# A minibinder at the sheet edge of serine aminopeptidase S33

## The target and its site

The target is serine aminopeptidase S33 from Euphyllophyta, and the sequence used here may represent a single domain of the protein.

Target sequence: MPSEAESSANSAPATPPPNFWGNMPEEEYYTSQGVRNTKSYFETPNGKLFTQSFLPLDGEIKGTVYMSHGYGSDTSWMFQKICMSFSTWGYAVFAADLLGHGRSDGIRCYMGDMEKVAATSLAFFKHVRCSEPYKDLPAFLFGESMGGLVTLLMYFQSEADTWTGLMFSAPLFVIPEDMKPSKAHLFAYGLLFGLADTWAAMPDNKMVGKAIKDPEKLKIIASNPQRYTGKPRVGTMRELLRKTQYVQENFGRVTIPVFTAHGTADGVRASPMVFLSEVLKKSLA

The starting design is a minibinder of 65 residues.

Starting sequence: MDKIYVFVRTRDGSIFLIVIKKDDETKRYRVKITNEDGDTKEFEVPENKGNFIFGLFLKIILSEV

In silico complex, binder last:
Amino acid sequence: MPSEAESSANSAPATPPPNFWGNMPEEEYYTSQGVRNTKSYFETPNGKLFTQSFLPLDGEIKGTVYMSHGYGSDTSWMFQKICMSFSTWGYAVFAADLLGHGRSDGIRCYMGDMEKVAATSLAFFKHVRCSEPYKDLPAFLFGESMGGLVTLLMYFQSEADTWTGLMFSAPLFVIPEDMKPSKAHLFAYGLLFGLADTWAAMPDNKMVGKAIKDPEKLKIIASNPQRYTGKPRVGTMRELLRKTQYVQENFGRVTIPVFTAHGTADGVRASPMVFLSEVLKKSLA
Amino acid sequence: MDKIYVFVRTRDGSIFLIVIKKDDETKRYRVKITNEDGDTKEFEVPENKGNFIFGLFLKIILSEV
Repeated sequence: MPSEAESSANSAPATPPPNFWGNMPEEEYYTSQGVRNTKSYFETPNGKLFTQSFLPLDGEIKGTVYMSHGYGSDTSWMFQKICMSFSTWGYAVFAADLLGHGRSDGIRCYMGDMEKVAATSLAFFKHVRCSEPYKDLPAFLFGESMGGLVTLLMYFQSEADTWTGLMFSAPLFVIPEDMKPSKAHLFAYGLLFGLADTWAAMPDNKMVGKAIKDPEKLKIIASNPQRYTGKPRVGTMRELLRKTQYVQENFGRVTIPVFTAHGTADGVRASPMVFLSEVLKKSLA
Repeated sequence: MDKIYVFVRTRDGSIFLIVIKKDDETKRYRVKITNEDGDTKEFEVPENKGNFIFGLFLKIILSEV
């Protein structure tokens, strides 16, 4: 058995731990953070979603937060840190691996129908939102990077007064020109769209390394076995181009409080912050 | 040093710009909040409160609900 030596070496103390908190038992880790974590699956017509909840161990629940992660990521690992922060502030936090991500069903990182991805997570979030413990509490949506785009689509798919506010961390509302496919690529893939939509053939520009410069955080991210490392799929890039334009044209429909944060170390996203601030000003009129 | 820009729109339509600088030498965040009239408030927080901006947003919005 060729894997026995590798298995033995991988269990050695010097190897990276299976989780960023080391070898501490999972339940003990969350309890040490003041949080009760529950992992489950939620059935939808579009597939089964892997879900997590992060609840304060004690105290009154002030409200609920519904979290969407970015492209190629999942609700585990580094994303958990912000989830647990909300929980320690007295919020019940709910997250789902997006369709095609992590432990959820779907074609790996295929987002050729982003409205469907949004609707699928939204089904879980509304199920929780309308349940007895939470139905009368303030409810917030949170989205990171591409998850911000998905989050805004969820808002547009929701009835008025469903959500109390929106939170965005470095949302991908505008695609930088250097990340867009060339006109030749768009033409070629447009001819093959119906036949090659799920094909993982789009150029990889290594955005994760540019957005996260801390070597220790990069090492943790690289250790996540659920992370997608393949090339972007044709349909995902097409949909990203279409939906970022759609959101830019429709942001005026947002009538609830908005929080959006963007770092200058995220240089490829600086233009979205300027654009978003102008749109937010106009929506006051 | 890196900056974080935060835009907040509240329920009454007020817009705030929050600029946060992390100083790696002092291990503190400098926070500057500016309203639409140009009035500013500045303060510092320790590095161990790096996610405080989301908590501040929630407190502001919940006080309006």

The site has two adjoining parts. The target strand from V258 to H262 offers its backbone to the binder's first strand, with the target helix bearing L276 and L280 alongside. Next to it, a largely nonpolar surface formed by target residues I82, F86, W89, F140, F142, M167 and F259 receives the binder's helix.

All structures and binding outcomes described here are computational predictions, and none has been tested by experiment. Each design is made from, and compared with, the best design so far, called the reference. Mutations always refer to the binder.

## The helix face and the paired strand

The I61V design scores about level with the reference, which at this point is the starting design. In the binder's helix, I61 rests against target F140 and P257, and valine keeps both contacts despite being a methylene group shorter. The extra carbon appears dispensable, but with no predicted gain the reference is unchanged.

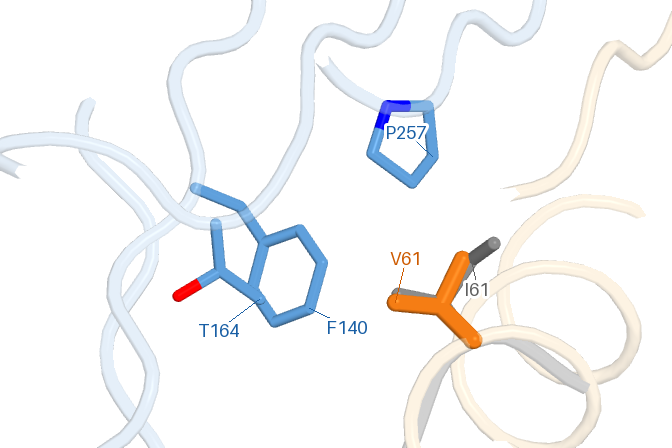
The I61V mutation near target F140, T164 and P257, with the old side chain in gray, the new one in orange and target residues in blue. In every panel, a dashed line is a polar contact in that particular model; only those that persist from model to model count as bonds in the text.

With I53K, predicted affinity decreases. The helix residue I53 lies against target F259, whereas the lysine design cannot be placed on the target with confidence. A likely cause is the replacement of a nonpolar partner for the aromatic ring by a charged group that is costly to shield from water, although no reliable contacts are available to confirm this. Isoleucine stays.

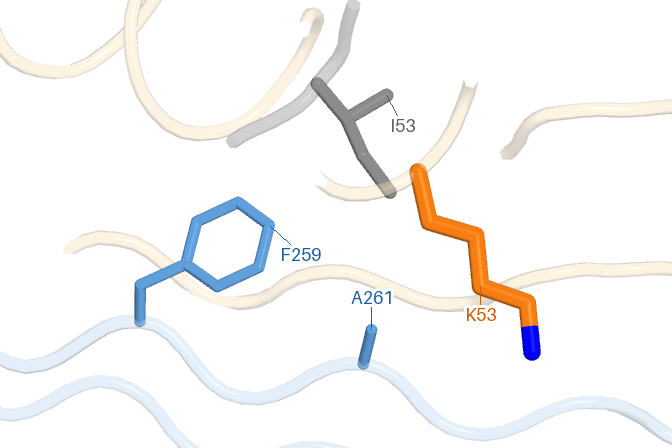
The I53K variant laid onto the earlier design's pose, with target F259 and A261.

Y5I leaves predicted affinity essentially unchanged. In the first strand, tyrosine and isoleucine both form a backbone hydrogen bond with target H262 and both touch T264, while elsewhere binder F54 loses contact with target I82. Strand pairing depends on main-chain atoms, which probably explains why another residue well suited to strands can stand in. The mutation is not retained.

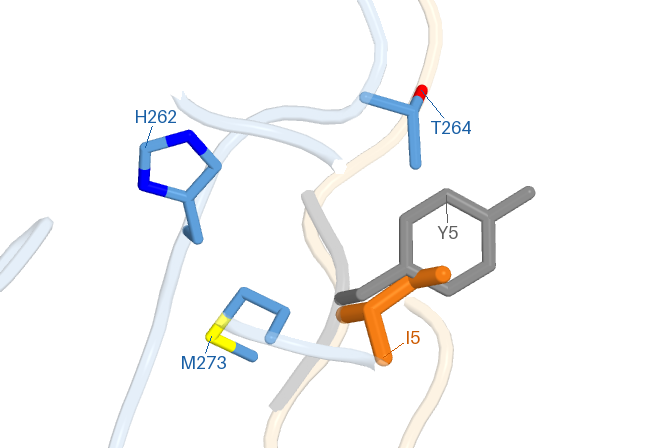
The Y5I mutation with target H262, T264 and M273.

N51T is neither a better nor a poorer predicted binder. N51, in the binder's helix, hydrogen-bonds to target S85 and lies against I82, S85 and W89. Threonine preserves the hydrogen bond and the W89 contact but gives up the other packing. One small polar side chain seems to serve about as well as the other, and the reference stands.

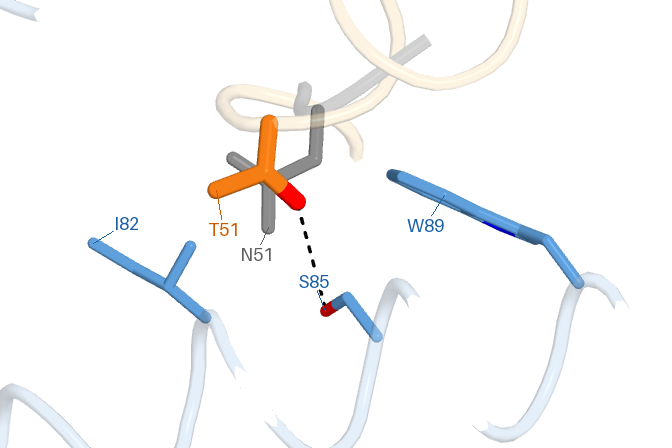
The N51T mutation with target I82, S85 and W89.

## Binder loops at the rim

D2E makes no appreciable difference to predicted affinity. D2, in the binder's N-terminal loop, only grazes target T264 and A265, and glutamate makes no lasting contact. The charge is conserved and there is little interaction to lose, which fits the outcome. The reference keeps aspartate.

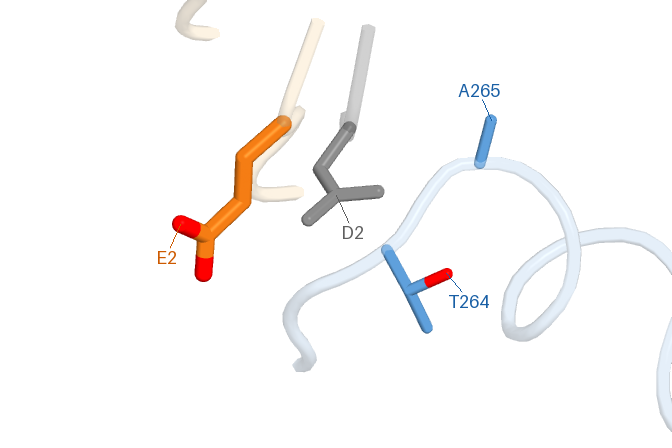
The D2E mutation with target T264 and A265.

The R11E design scores below the reference. R11 occupies a loop after the first strand and merely brushes target P257, yet the glutamate design has no reliably predicted binding arrangement. So slight a contact does not explain the result. Charge reversal may disturb the local electrostatics or the loop itself, and arginine is retained.

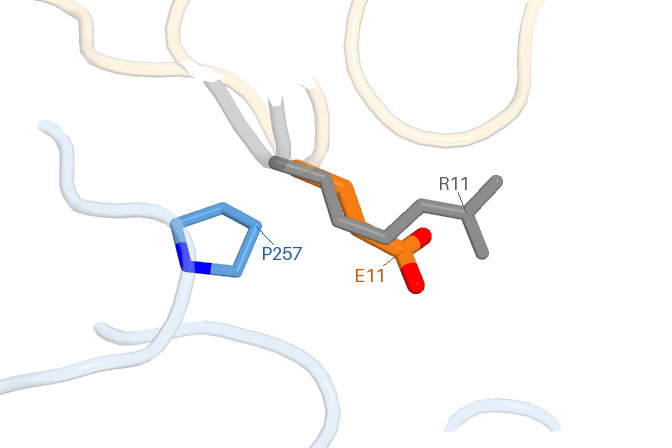
The R11E mutation beside target P257.

## The target helix around W89

Predicted affinity increases with N51F. Phenylalanine gives up the asparagine's hydrogen bond to target S85, but keeps the packing against I82, S85 and W89 and extends it to K81. Threonine preserved that bond without any benefit, so the comparison suggests that covering this helical surface matters more. A broad ring can shield both the nonpolar residues and the aliphatic stem of the lysine, while an exposed hydrogen bond must compete with water. This design becomes the reference.

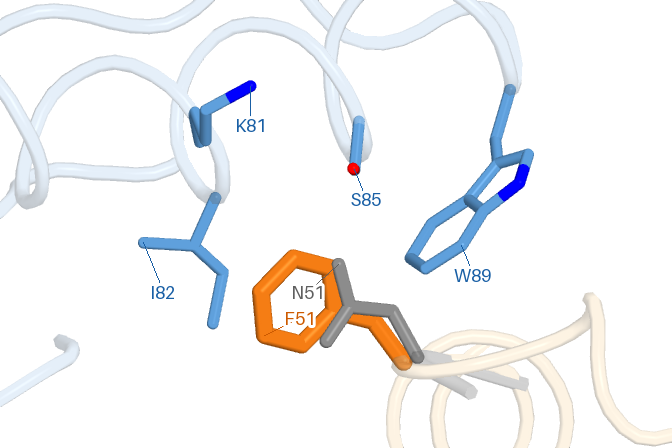
The N51F mutation with target K81, I82, S85 and W89.

## The N-terminus and the surroundings of F259

M1G scores much the same as the new reference. Neither methionine nor glycine holds a persistent target contact at the start of the binder chain. Elsewhere, binder I15 loses contact with target L284 and binder F54 with target W89, at no evident cost. The mutation is not adopted here.

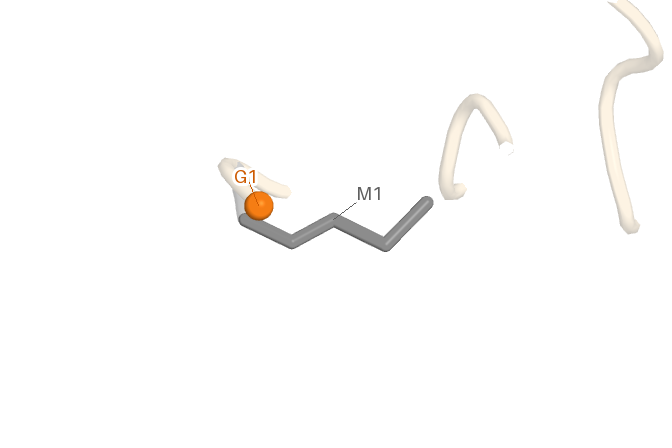
The M1G mutation, with no target residue close enough to be drawn.

The V8I design is a better predicted binder. Both side chains project from the first strand onto target F259. Isoleucine keeps the β-branching that suits a strand and adds a carbon, so it plausibly fills the space beside the ring more completely. It gains no new partner, however, and the contacts of binder F7 with target S277 and binder I15 with target L284 are lost, so tighter packing remains an inference. V8I joins N51F in the reference.

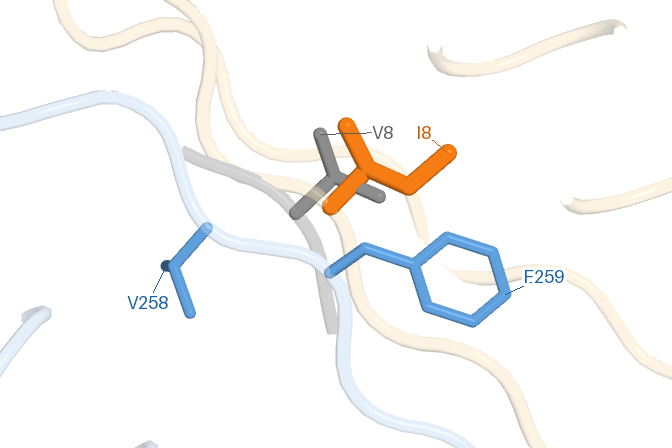
The V8I mutation with target V258 and F259.

F54I decreases predicted affinity. From the binder's helix, F54 reaches into a pocket lined by target I82, F86, F142, M167 and F259, and isoleucine retains only the F259 contact. Both residues are hydrophobic, so the loss probably reflects size and shape: the shorter, branched side chain cannot span a pocket that the ring fills. Phenylalanine is kept.

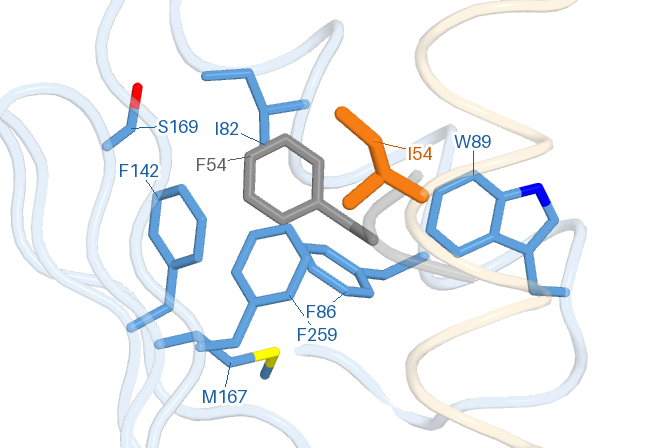
The F54I mutation among target I82, F86, W89, F142, M167, S169 and F259.

For K3Q, predicted affinity holds about steady. At the start of the first strand, glutamine reproduces the hydrogen bonds that the lysine's backbone makes with target T264, while binder F7 gains contacts with target V258 and V279. As at position 5, the main chain seems to do the work, and the positive charge appears unnecessary. The reference is unchanged.

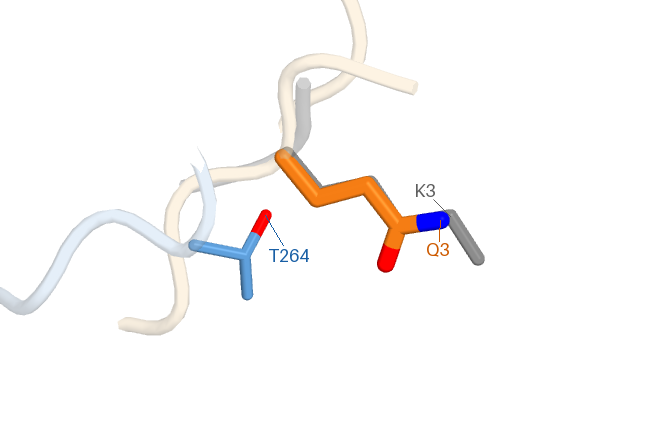
The K3Q mutation beside target T264.

M1G, now made in the reference containing V8I, scores above that reference. Methionine marginally touches target T264 in this model, and glycine makes no stable contact. These contacts do not account for the gain, and the same mutation was neutral earlier, so the effect may depend on the background or on variation between predictions. G1 is carried forward.

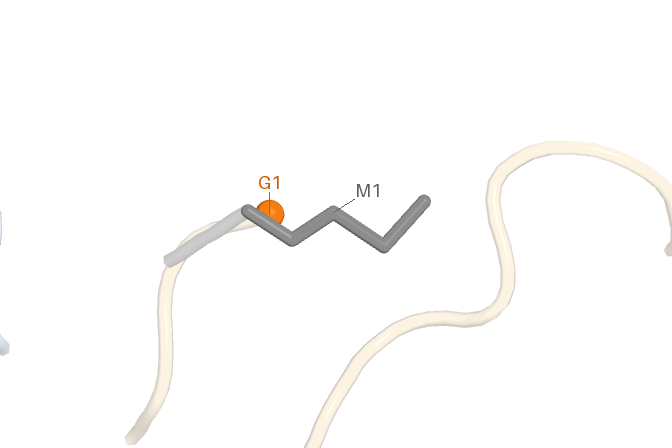
The M1G mutation, shown without target residues because none lies near enough.

## The binder helix and its flanks

G55P yields a poorer predicted binder. Glycine at this helix position scarcely reaches target W89, and proline does rest against it, but binder F51 loses contact with target S85 and binder F57 with target F140. Proline lacks the amide hydrogen needed for helical hydrogen bonding and restricts the backbone, so it probably distorts the helix that presents these rings. The mutation is discarded.

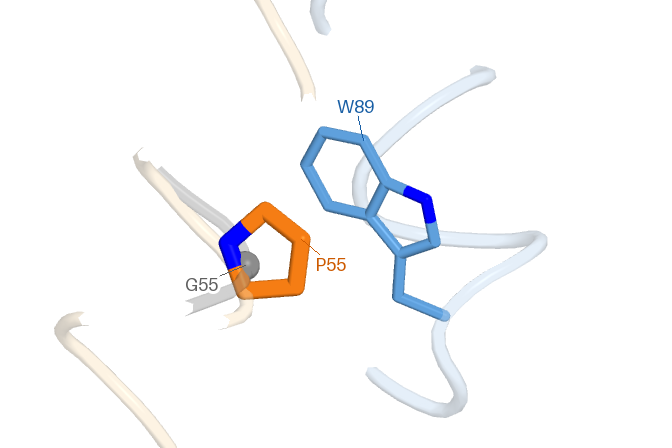
The G55P mutation beside target W89.

When D2E, G55R and I61V are combined, predicted affinity increases. E2 lightly touches target K213 and T264, where D2 grazed T264 and A265, and V61 keeps the isoleucine's contacts with target F140 and P257. R55 lies against target W89, although it also brings a positive charge near that of target K62.

Arginine suits a helix better than glycine or proline does, and can lay its long side chain along a tryptophan ring. That makes G55R a plausible contributor, particularly as the other mutations were individually neutral in the starting design. It is never tested alone, however, so the gain belongs to the combination, and all three enter the reference.

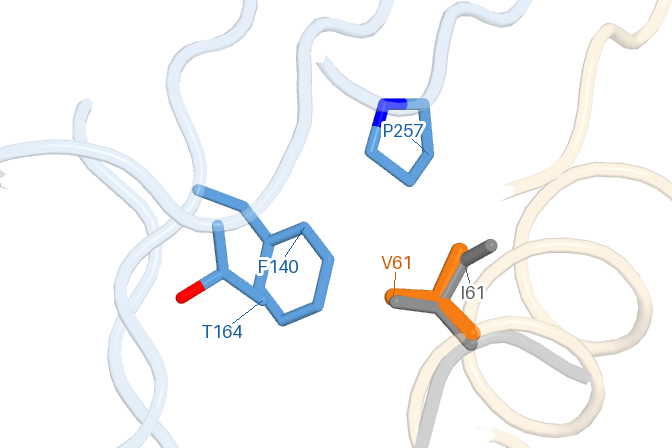
The I61V mutation of the combined design, with target F140, T164 and P257.

## Side chains along the paired strand

The I4T design scores on a par with the reference. Isoleucine and threonine, both β-branched, make only glancing contact from the first strand with target A261, H262 and G263. This position seems too peripheral for the added hydroxyl to matter, and I4 remains.

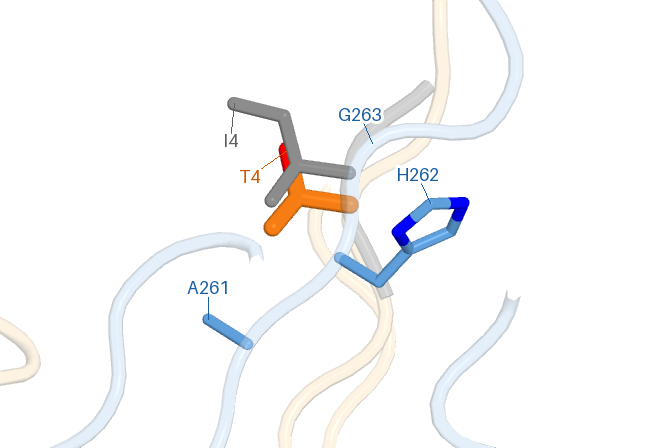
The I4T mutation with target A261, H262 and G263.

F7Y brings no clear change in predicted affinity. The strand's backbone hydrogen bond to target T260 persists, but the ring's partners shift from T260, P272 and L276 to F275, L276, V279 and L280. Binder R9 also loses its packing against target T255. One set of largely nonpolar contacts apparently compensates for the other, and phenylalanine is retained.

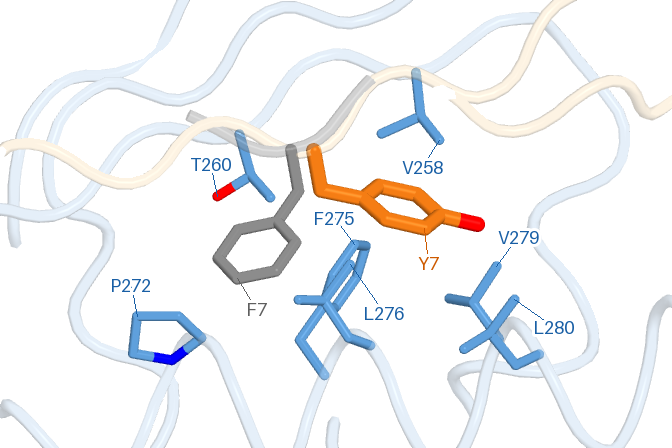
The F7Y mutation with target V258, T260, P272, F275, L276, V279 and L280.

## What the target favors

The best design overall carries M1G, D2E, V8I, N51F, G55R and I61V. It is a far better predicted binder than the starting design, and its interface is modelled with confidence.

Final sequence: GEKIYVFIRTRDGSIFLIVIKKDDETKRYRVKITNEDGDTKEFEVPENKGFFIFRLFLKIVLSEV

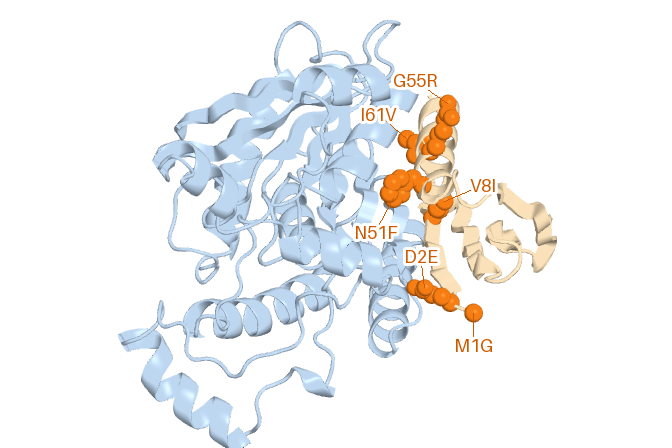
The final complex, with the target in pale blue, the binder in pale orange and side chains that differ from the start as orange spheres.

The predictions favor a binder that extends the target's sheet and covers the adjacent nonpolar surface with a helix. Binder positions 3, 5, 7 and 9 pair through their backbones with target T264, H262, T260 and V258. The substitutions tried at positions 3, 4, 5 and 7 are tolerated, with position 7 remaining aromatic. Binder R9, never varied, also hydrogen-bonds to target S283 and to the backbone of V254 to I256.

The clearest side-chain preferences are for phenylalanine at binder position 54, in the pocket by target F86 and F142, and at position 51, across target K81 to W89. Target F259 is best served, among the residues tried, by isoleucine at binder positions 8 and 53. Binder F57, L58 and L62, also unvaried, continue the nonpolar face toward target Y91, F140 and M167, and either valine or isoleucine suits position 61. Arginine at position 55 is compatible with target W89, though its separate contribution is unknown.

The predictions argue against a smaller, branched side chain at position 54, lysine at position 53, proline within the helix at position 55 and charge reversal at position 11.